Biochemist: A phenylalanine on a target loop stands out at this site, with several nanobody residues gathered around it. The target is a bacterial DUF3347 domain-containing protein.

Its sequence: MKTIKIYVPLSFILGLIFTSCQTKTQAPKVKEAEPEVAIIEEISPKLTDVNAVFKSQITEVYQAYNQLKDALVASDSALAVIGANAVLTNLNKVDMGLLTQPEAHQVWMTEKPLLAKTLNELIKSTTLESQRALFLQISNNMINLIENFGTSEKVMVQFCPMADDFKGGFWLSKDSAIKNPYFGSKMMTCGSTKKIVNP

The starting nanobody: EVQLVESGGGLVQAGGSLRLSCAASGFISSDDTMTWYRQAPGKEREWVAAISSKGRTAYADSVKGRFTISRDNSKNTVYLQMNSLKPEDTAVYYCNVGRYVGTSYEPLYWGQGTQVTVSS

Predicted starting complex, target first:
């Protein structure tokens, strides 16, 4: 019998997995998988000793990122430039001097320059195609930031396997509803939540 | 001028299988992407699966492991093998042919749909 992983937010669970005291009666037992439950991984931020002010500043960057994402969902290139400016503005307010761990400094020193560079390229871009290509990179860097530092909110990591010519594309969202930033209305429901980053 | 005709829908009990076909009656570029969507009553049309011209496949998480998309370019046909069907798979299933323009997807042609009903 195969072990079936069941992810329940209630963790209470558990209930008793069926323990049959069926005395060897010839029960018809097709090797039947238990009902398959979609499992969404929930994780905590990798860095556990993050200053609360720093985490609040990362939360502001993430909230501005959602404005950029929503502009691309709406296929609005002008709003995307506004959103990218908001991300960059909040990114520049983050005080890395609040970090006390070498690992935290290393993450910041890696991701911040990459984000700033790609955001500046997006701000100069005039086409949705270019903005969405840059957004894929921004999203990968934002995912690394959020998985390391966390925010004050639950953050959903979402994925569409058709993005980037079937290579796939990730993004972050505060909502479980799938609204695709790579295709907008052309393929709004392509995606699923792959994991949740808890505060 | 391109017509897509879905077939293979019907009524099936939960746990059963169906195989949908979508045949094109006109020119389809070998570079085109073929996609299945579905729409349950009162819901938005939902992306289900896609297959690229090079045979790369992608699936919605709700169907992954149960559904298989394939194509036969010599027949201009895409298939959807649906196994372990559940009542929540009940929908009208639509075939789509589209094309990437850069990173954008353009849906070019749609079929009229075929009903799949999964009884409990």
């Amino acid at each position: 019998m195969k072990t079936i992983k069941i992810y329940v937010p209630l963790s209470f669970i558990l209930g008793l997995i069926f323990t049959s005291c069926q005395t060897k009666t010839q029960a018809p037992k097709v090797k039947e998988a238990e009902p398959e439950v979609a499992i969404i991984e929930e994780i905590s931020p990798k860095l556990t000793d993050v200053n609360a002010v720093f985490k609040s500043q990362i939360t502001e960057v993430y909230q501005a990122y959602n404005q950029l994402k929503d502009a691309l969902v709406a296929s609005d290139s002008a709003l995307a430039v506004i959103g990218a400016n908001a991300v960059l503005t909040n990114l520049n307010k983050v005080d890395m001097g609040l970090l006390t761990q070498p690992e935290a400094h290393q993450v910041w020193m890696t991701e911040k320059p990459l984000l700033a560079k790609t955001l500046n390229e997006l701000i100069k871009s005039t086409t949705l195609e270019s903005q969405r290509a840059l957004f894929l990179q921004i999203s990968n860097n934002m995912i690394n930031l959020i998985e390391n530092f966390g925010t004050s909110e639950k953050v959903m990591v979402q994925f569409c396997p058709m993005a980037d010519d079937f290579k796939g594309g990730f993004w972050l969202s505060k909502d479980s509803a799938i609204k695709n930033p790579y295709f907008g209305s052309k393929m709004m429901t392509c995606g699923s939540t792959k994991k949740i980053v808890n505060p | 001028e391109v017509q897509l005709v879905e077939s293979g829908g019907g009524l099936v009990q939960a746990g059963g299988s169906l195989r949908l076909s979508c045949a094109a009656s006109g020119f389809i570029s070998s570079d085109d992407t073929m996609t299945w969507y579905r729409q349950a009553p009162g819901k938005e049309r939902e992306w289900v699966a896609a297959i690229s011209s090079k045979g790369r496949t992608a699936y919605a998480d709700s169907v992954k492991g149960r559904f298989t998309i394939s194509r036969d370019n010599s027949k201009n046909t895409v298939y959807l093998q649906m196994n372990s069907l559940k009542p929540e798979d009940t929908a009208v299933y639509y075939c789509n042919v589209g094309r990437y323009v850069g990173t954008s997807y353009e849906p070019l042609y749609w079929g009229q749909g075929t009903q799949v009903t999964v009884s409990s």

Structural biologist: That is target F166, numbering each chain sequentially rather than by an antibody scheme. All structures and binding outcomes here are computed, with nothing measured. Each step is compared with the running best, initially the starting nanobody.

Biochemist: What does A58F do in the nanobody's CDR2?

Structural biologist: It is predicted to weaken binding greatly. Alanine rests against target P161 and F166. Phenylalanine also reaches M162, but the nanobody moves: its A50 and R56 lose F166, and R56 loses a hydrogen bond to target D165. The ring probably crowds out its neighbours.

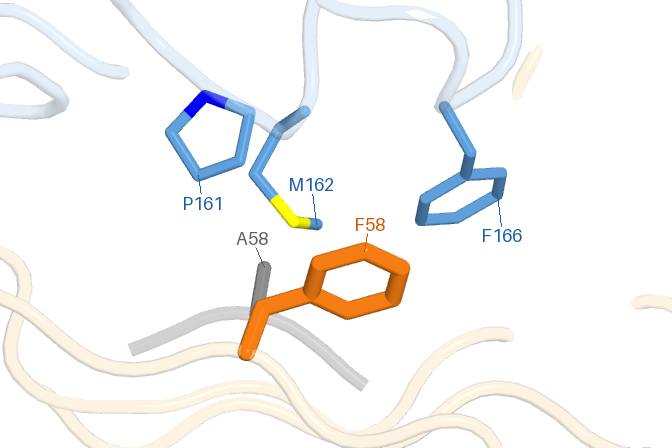
A58F beside target P161, M162 and F166, with the old side chain gray, the new orange and target residues blue. Each close-up shows one of several predicted models, with close polar atoms joined by dashes; the discussion ignores those that don't recur across predictions.

Biochemist: And S52G, also in CDR2?

Structural biologist: Predicted binding is essentially unchanged. Serine lies against target F166, which glycine only grazes. New contacts, from nanobody Y37 to target M187 and nanobody Y100 to target D165, may compensate. Serine stays.

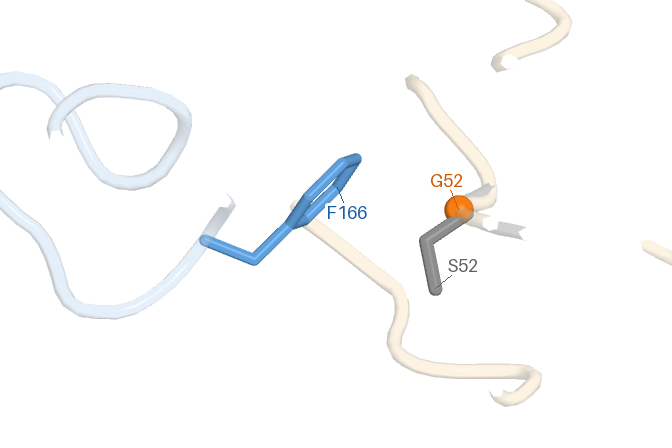
S52G near target F166, with the old binder overlaid on the new pose.

Biochemist: What about R56Q in that loop?

Structural biologist: It is predicted to be harmless, though no gain. Glutamine gives up arginine's salt bridge and hydrogen bond to target D165 but still touches F166, so those polar links appear dispensable.

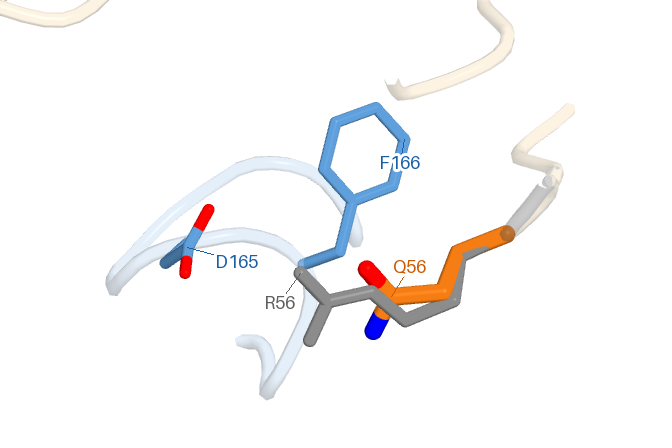
R56Q near target D165 and F166, with the old binder overlaid on the new pose.

Biochemist: How does E106Y fare in CDR3?

Structural biologist: The calculation disfavors it. Glutamate forms a salt bridge with target K186. Tyrosine lies against that lysine but has no charge to pair with it, which likely explains the loss.

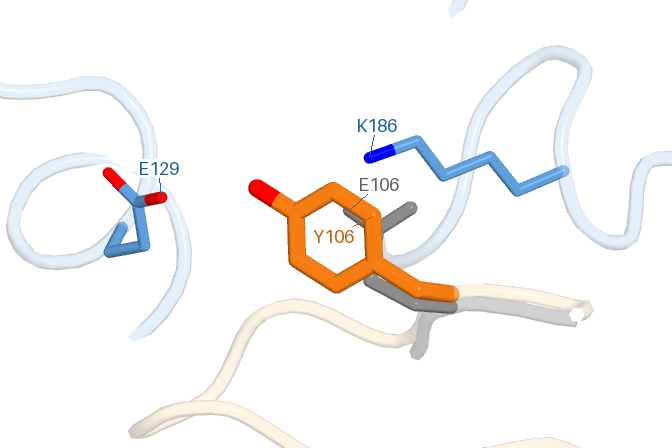
E106Y with target E129 and K186.

Biochemist: And G102L, earlier in CDR3?

Structural biologist: It leaves predicted binding about level. Leucine meets target E129, which glycine hardly reaches. Nanobody Y100 gains a hydrogen bond to target D165, while nanobody T103 loses one to E129, perhaps an even trade.

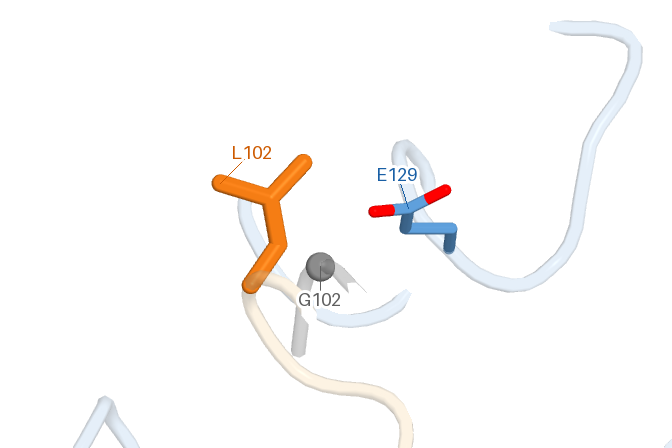
G102L beside target E129.

Biochemist: Back in CDR2, what comes of A50L?

Structural biologist: It is predicted to be very harmful. Alanine nestles against target M162 and F166, whereas the leucine variant cannot be placed reliably. Lack of room is plausible, but remains an inference.

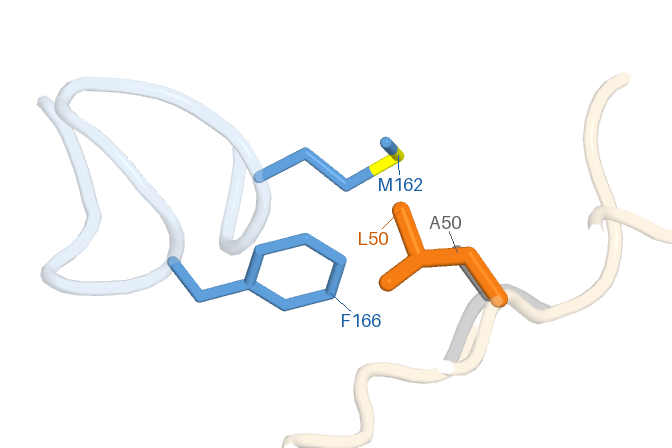
A50L overlaid on the earlier design's pose, with target M162 and F166.

Biochemist: What if CDR2 gains a charge through S52D?

Structural biologist: Predicted binding hardly moves. Aspartate touches target F166 as serine does, so the charge seems tolerated without adding anything.

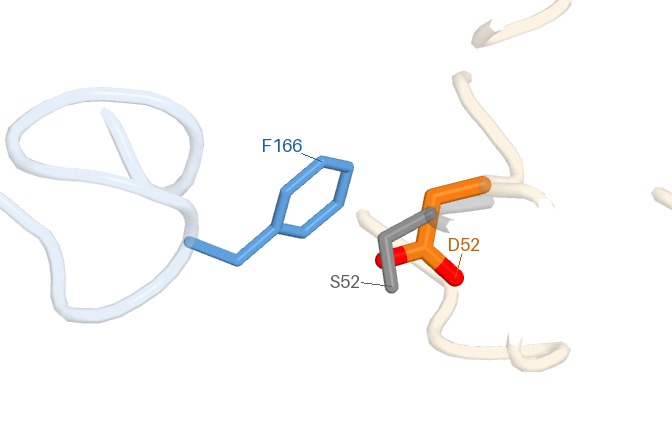
S52D beside target F166.

Biochemist: And S52T?

Structural biologist: That is predicted to weaken binding. Threonine also touches target F166, but the nanobody adopts a different pose. Since glycine and aspartate are tolerated, branching next to the backbone may be the trouble, though the contacts don't establish that.

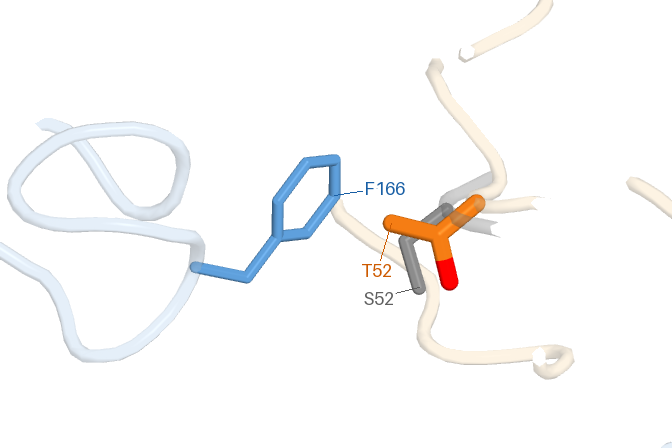
S52T near target F166, with the old binder overlaid on the new pose.

Biochemist: What does reversing a CDR3 charge with E106K do?

Structural biologist: Predicted binding is reduced. The salt bridge to target K186 disappears, and the new lysine scarcely meets it, although nanobody Y37 picks up target M187. Together with the tyrosine result, this suggests a preference for negative charge here.

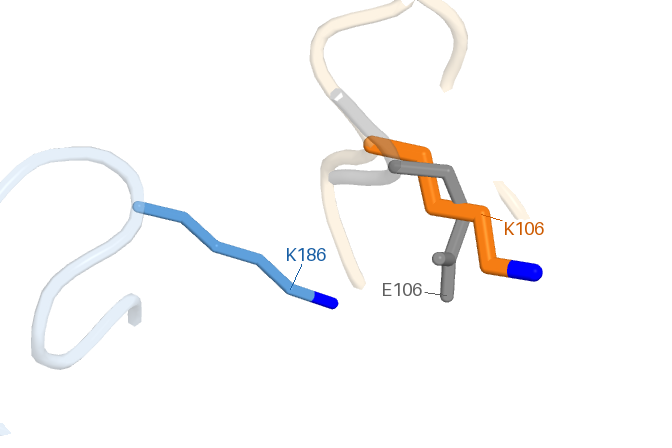
E106K near target K186.

Biochemist: How about T35L in CDR1?

Structural biologist: The calculation is indifferent to it. Threonine only brushes target M162, while leucine contacts both M162 and M187. That hydrophobic match brings no evident benefit, and the contacts don't say why. The starting nanobody remains the running best.

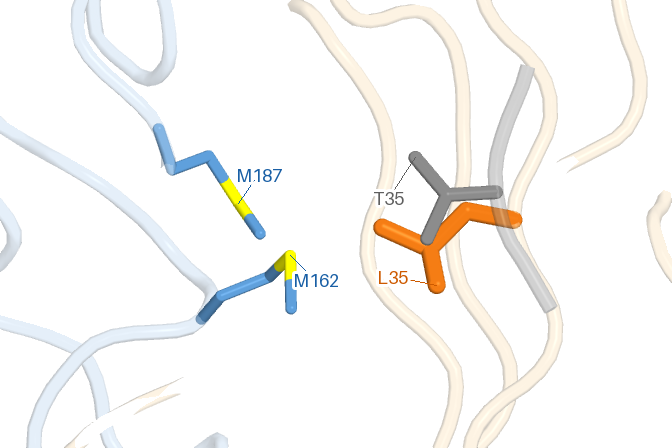
T35L with target M162 and M187.

Biochemist: What happens with Y100V in CDR3?

Structural biologist: It is disfavored by the calculation. Tyrosine lies against target F166 and F183 and hydrogen-bonds to the M162 backbone. Valine merely skims M162, probably too short to reach the rings, and nanobody T103 loses its hydrogen bond to target E129.

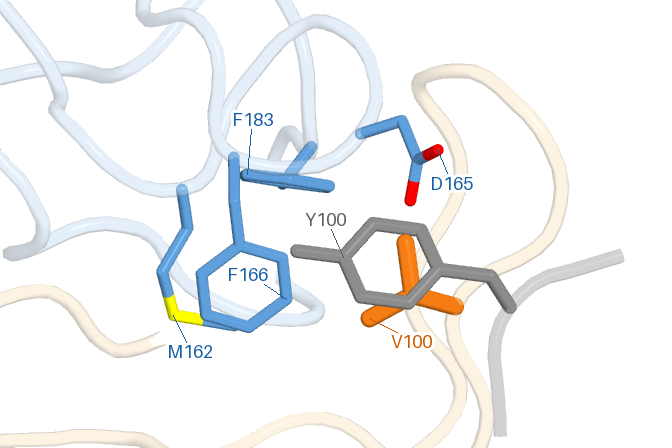
Y100V with target M162, D165, F166 and F183.

Biochemist: And Y100F?

Structural biologist: Predicted binding is improved. Phenylalanine keeps target F166 and F183 and rests against M162 without the hydrogen bond. These nonpolar neighbours apparently suit a plain ring better than one bearing a hydroxyl. This change is carried forward into the running best.

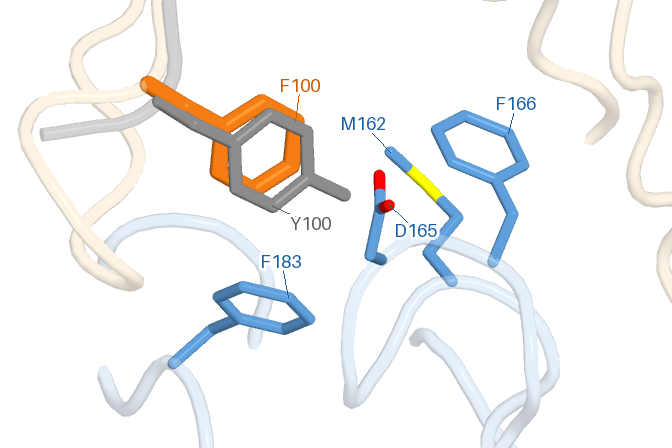
Y100F with target M162, D165, F166 and F183.

Biochemist: What does V101L do next door?

Structural biologist: It is predicted to be neither helpful nor harmful. Valine is only just within reach of target E129, and leucine finds no consistent partner, so little seems at stake. Valine stays.

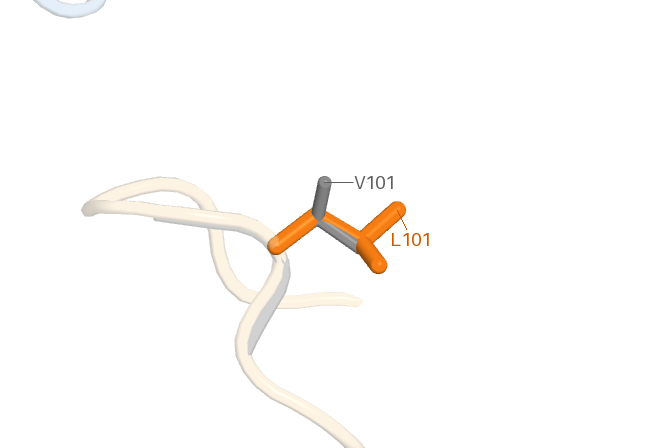
V101L, with no target residue close enough to be drawn.

Biochemist: And F100S in the same loop?

Structural biologist: The change is predicted to be harmful. Small, polar serine holds none of the ring's contacts with target M162, F166 and F183, presumably leaving that hydrophobic patch uncovered.

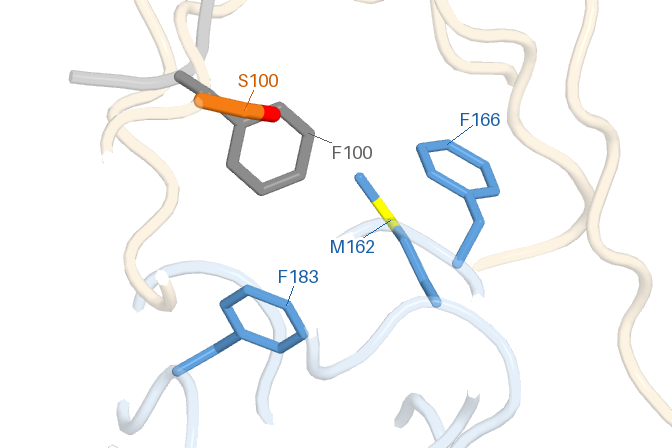
F100S with target M162, F166 and F183.

Biochemist: What about T103V, further along CDR3?

Structural biologist: It is predicted to strengthen binding. Threonine touches target E129, with a backbone hydrogen bond. Valine instead settles against R132, A133 and L136 in a target helix and against D164, with which it forms a backbone-to-backbone hydrogen bond. Exchanging a hydroxyl for a methyl plausibly suits this partly nonpolar surface.

The framework adjusts too: nanobody Y37 engages target K186 and M187, and nanobody E46 meets target T189, while nanobody D61 loses some contact with target S192. Valine joins F100 in the running best.

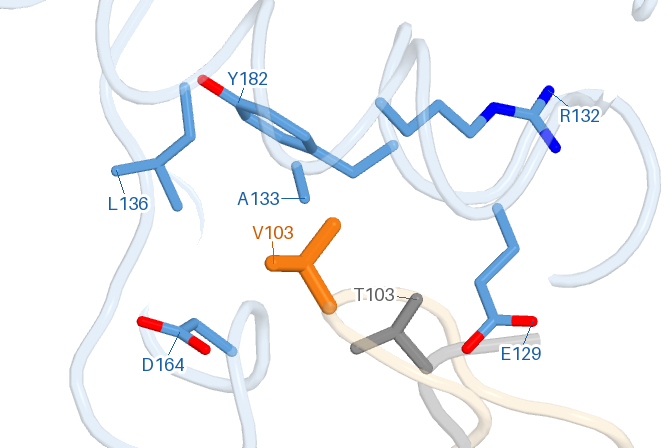
T103V with target E129, R132, A133, L136, D164 and Y182.

Biochemist: With that in place, what does F100A do?

Structural biologist: Predicted binding is sharply reduced. The ring contacts target M162, D165, F166 and F183, and alanine keeps no lasting hold on any. Nanobody V103 also loses its hydrogen bond to target D164, while nanobody V101 and E46 part from target E129 and T189. The ring may therefore brace the wider interface.

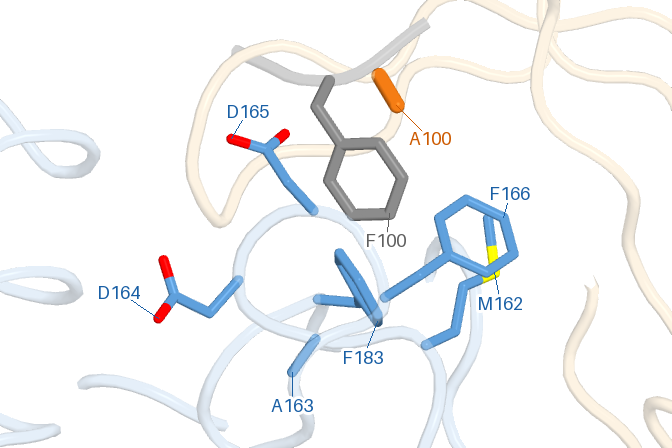
F100A with target M162, A163, D164, D165, F166 and F183.

Biochemist: Which design comes out best overall?

Structural biologist: The one carrying Y100F and T103V. It is predicted to bind far better than the start, with a confidently modelled interface.

Its sequence: EVQLVESGGGLVQAGGSLRLSCAASGFISSDDTMTWYRQAPGKEREWVAAISSKGRTAYADSVKGRFTISRDNSKNTVYLQMNSLKPEDTAVYYCNVGRFVGVSYEPLYWGQGTQVTVSS

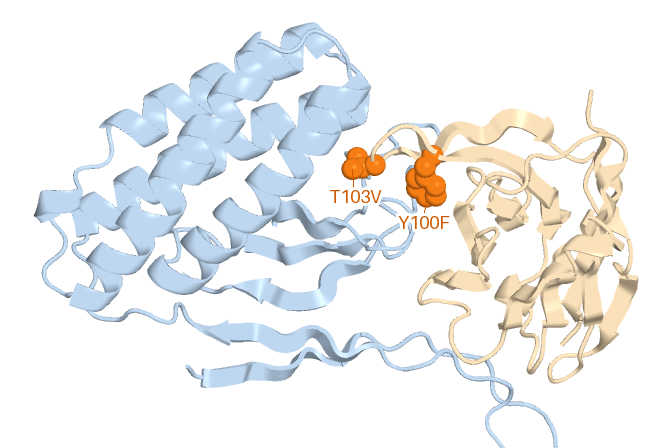
The final complex, with the target pale blue, the binder pale orange and the changed side chains as orange spheres.

Biochemist: So what does this target want from a binder?

Structural biologist: The predictions favor covering its hydrophobic loop residues. On the nanobody, that means an aromatic ring at 100, preferably phenylalanine, against target M162, F166 and F183. They also favor nonpolar valine at 103 against the helix, and negative charge at 106 opposite target K186.

Nanobody W47 and Y105 both cover target M162 and M187, and nanobody D61 pairs with target K194, though no step tests those positions.

The calculations favor keeping nanobody positions 50 and 58 small, and avoiding threonine at 52, small side chains at 100 and loss of the acid at 106. Leucine at 35, 101 or 102 brings no predicted gain, so adding bulk or contacts is not enough by itself.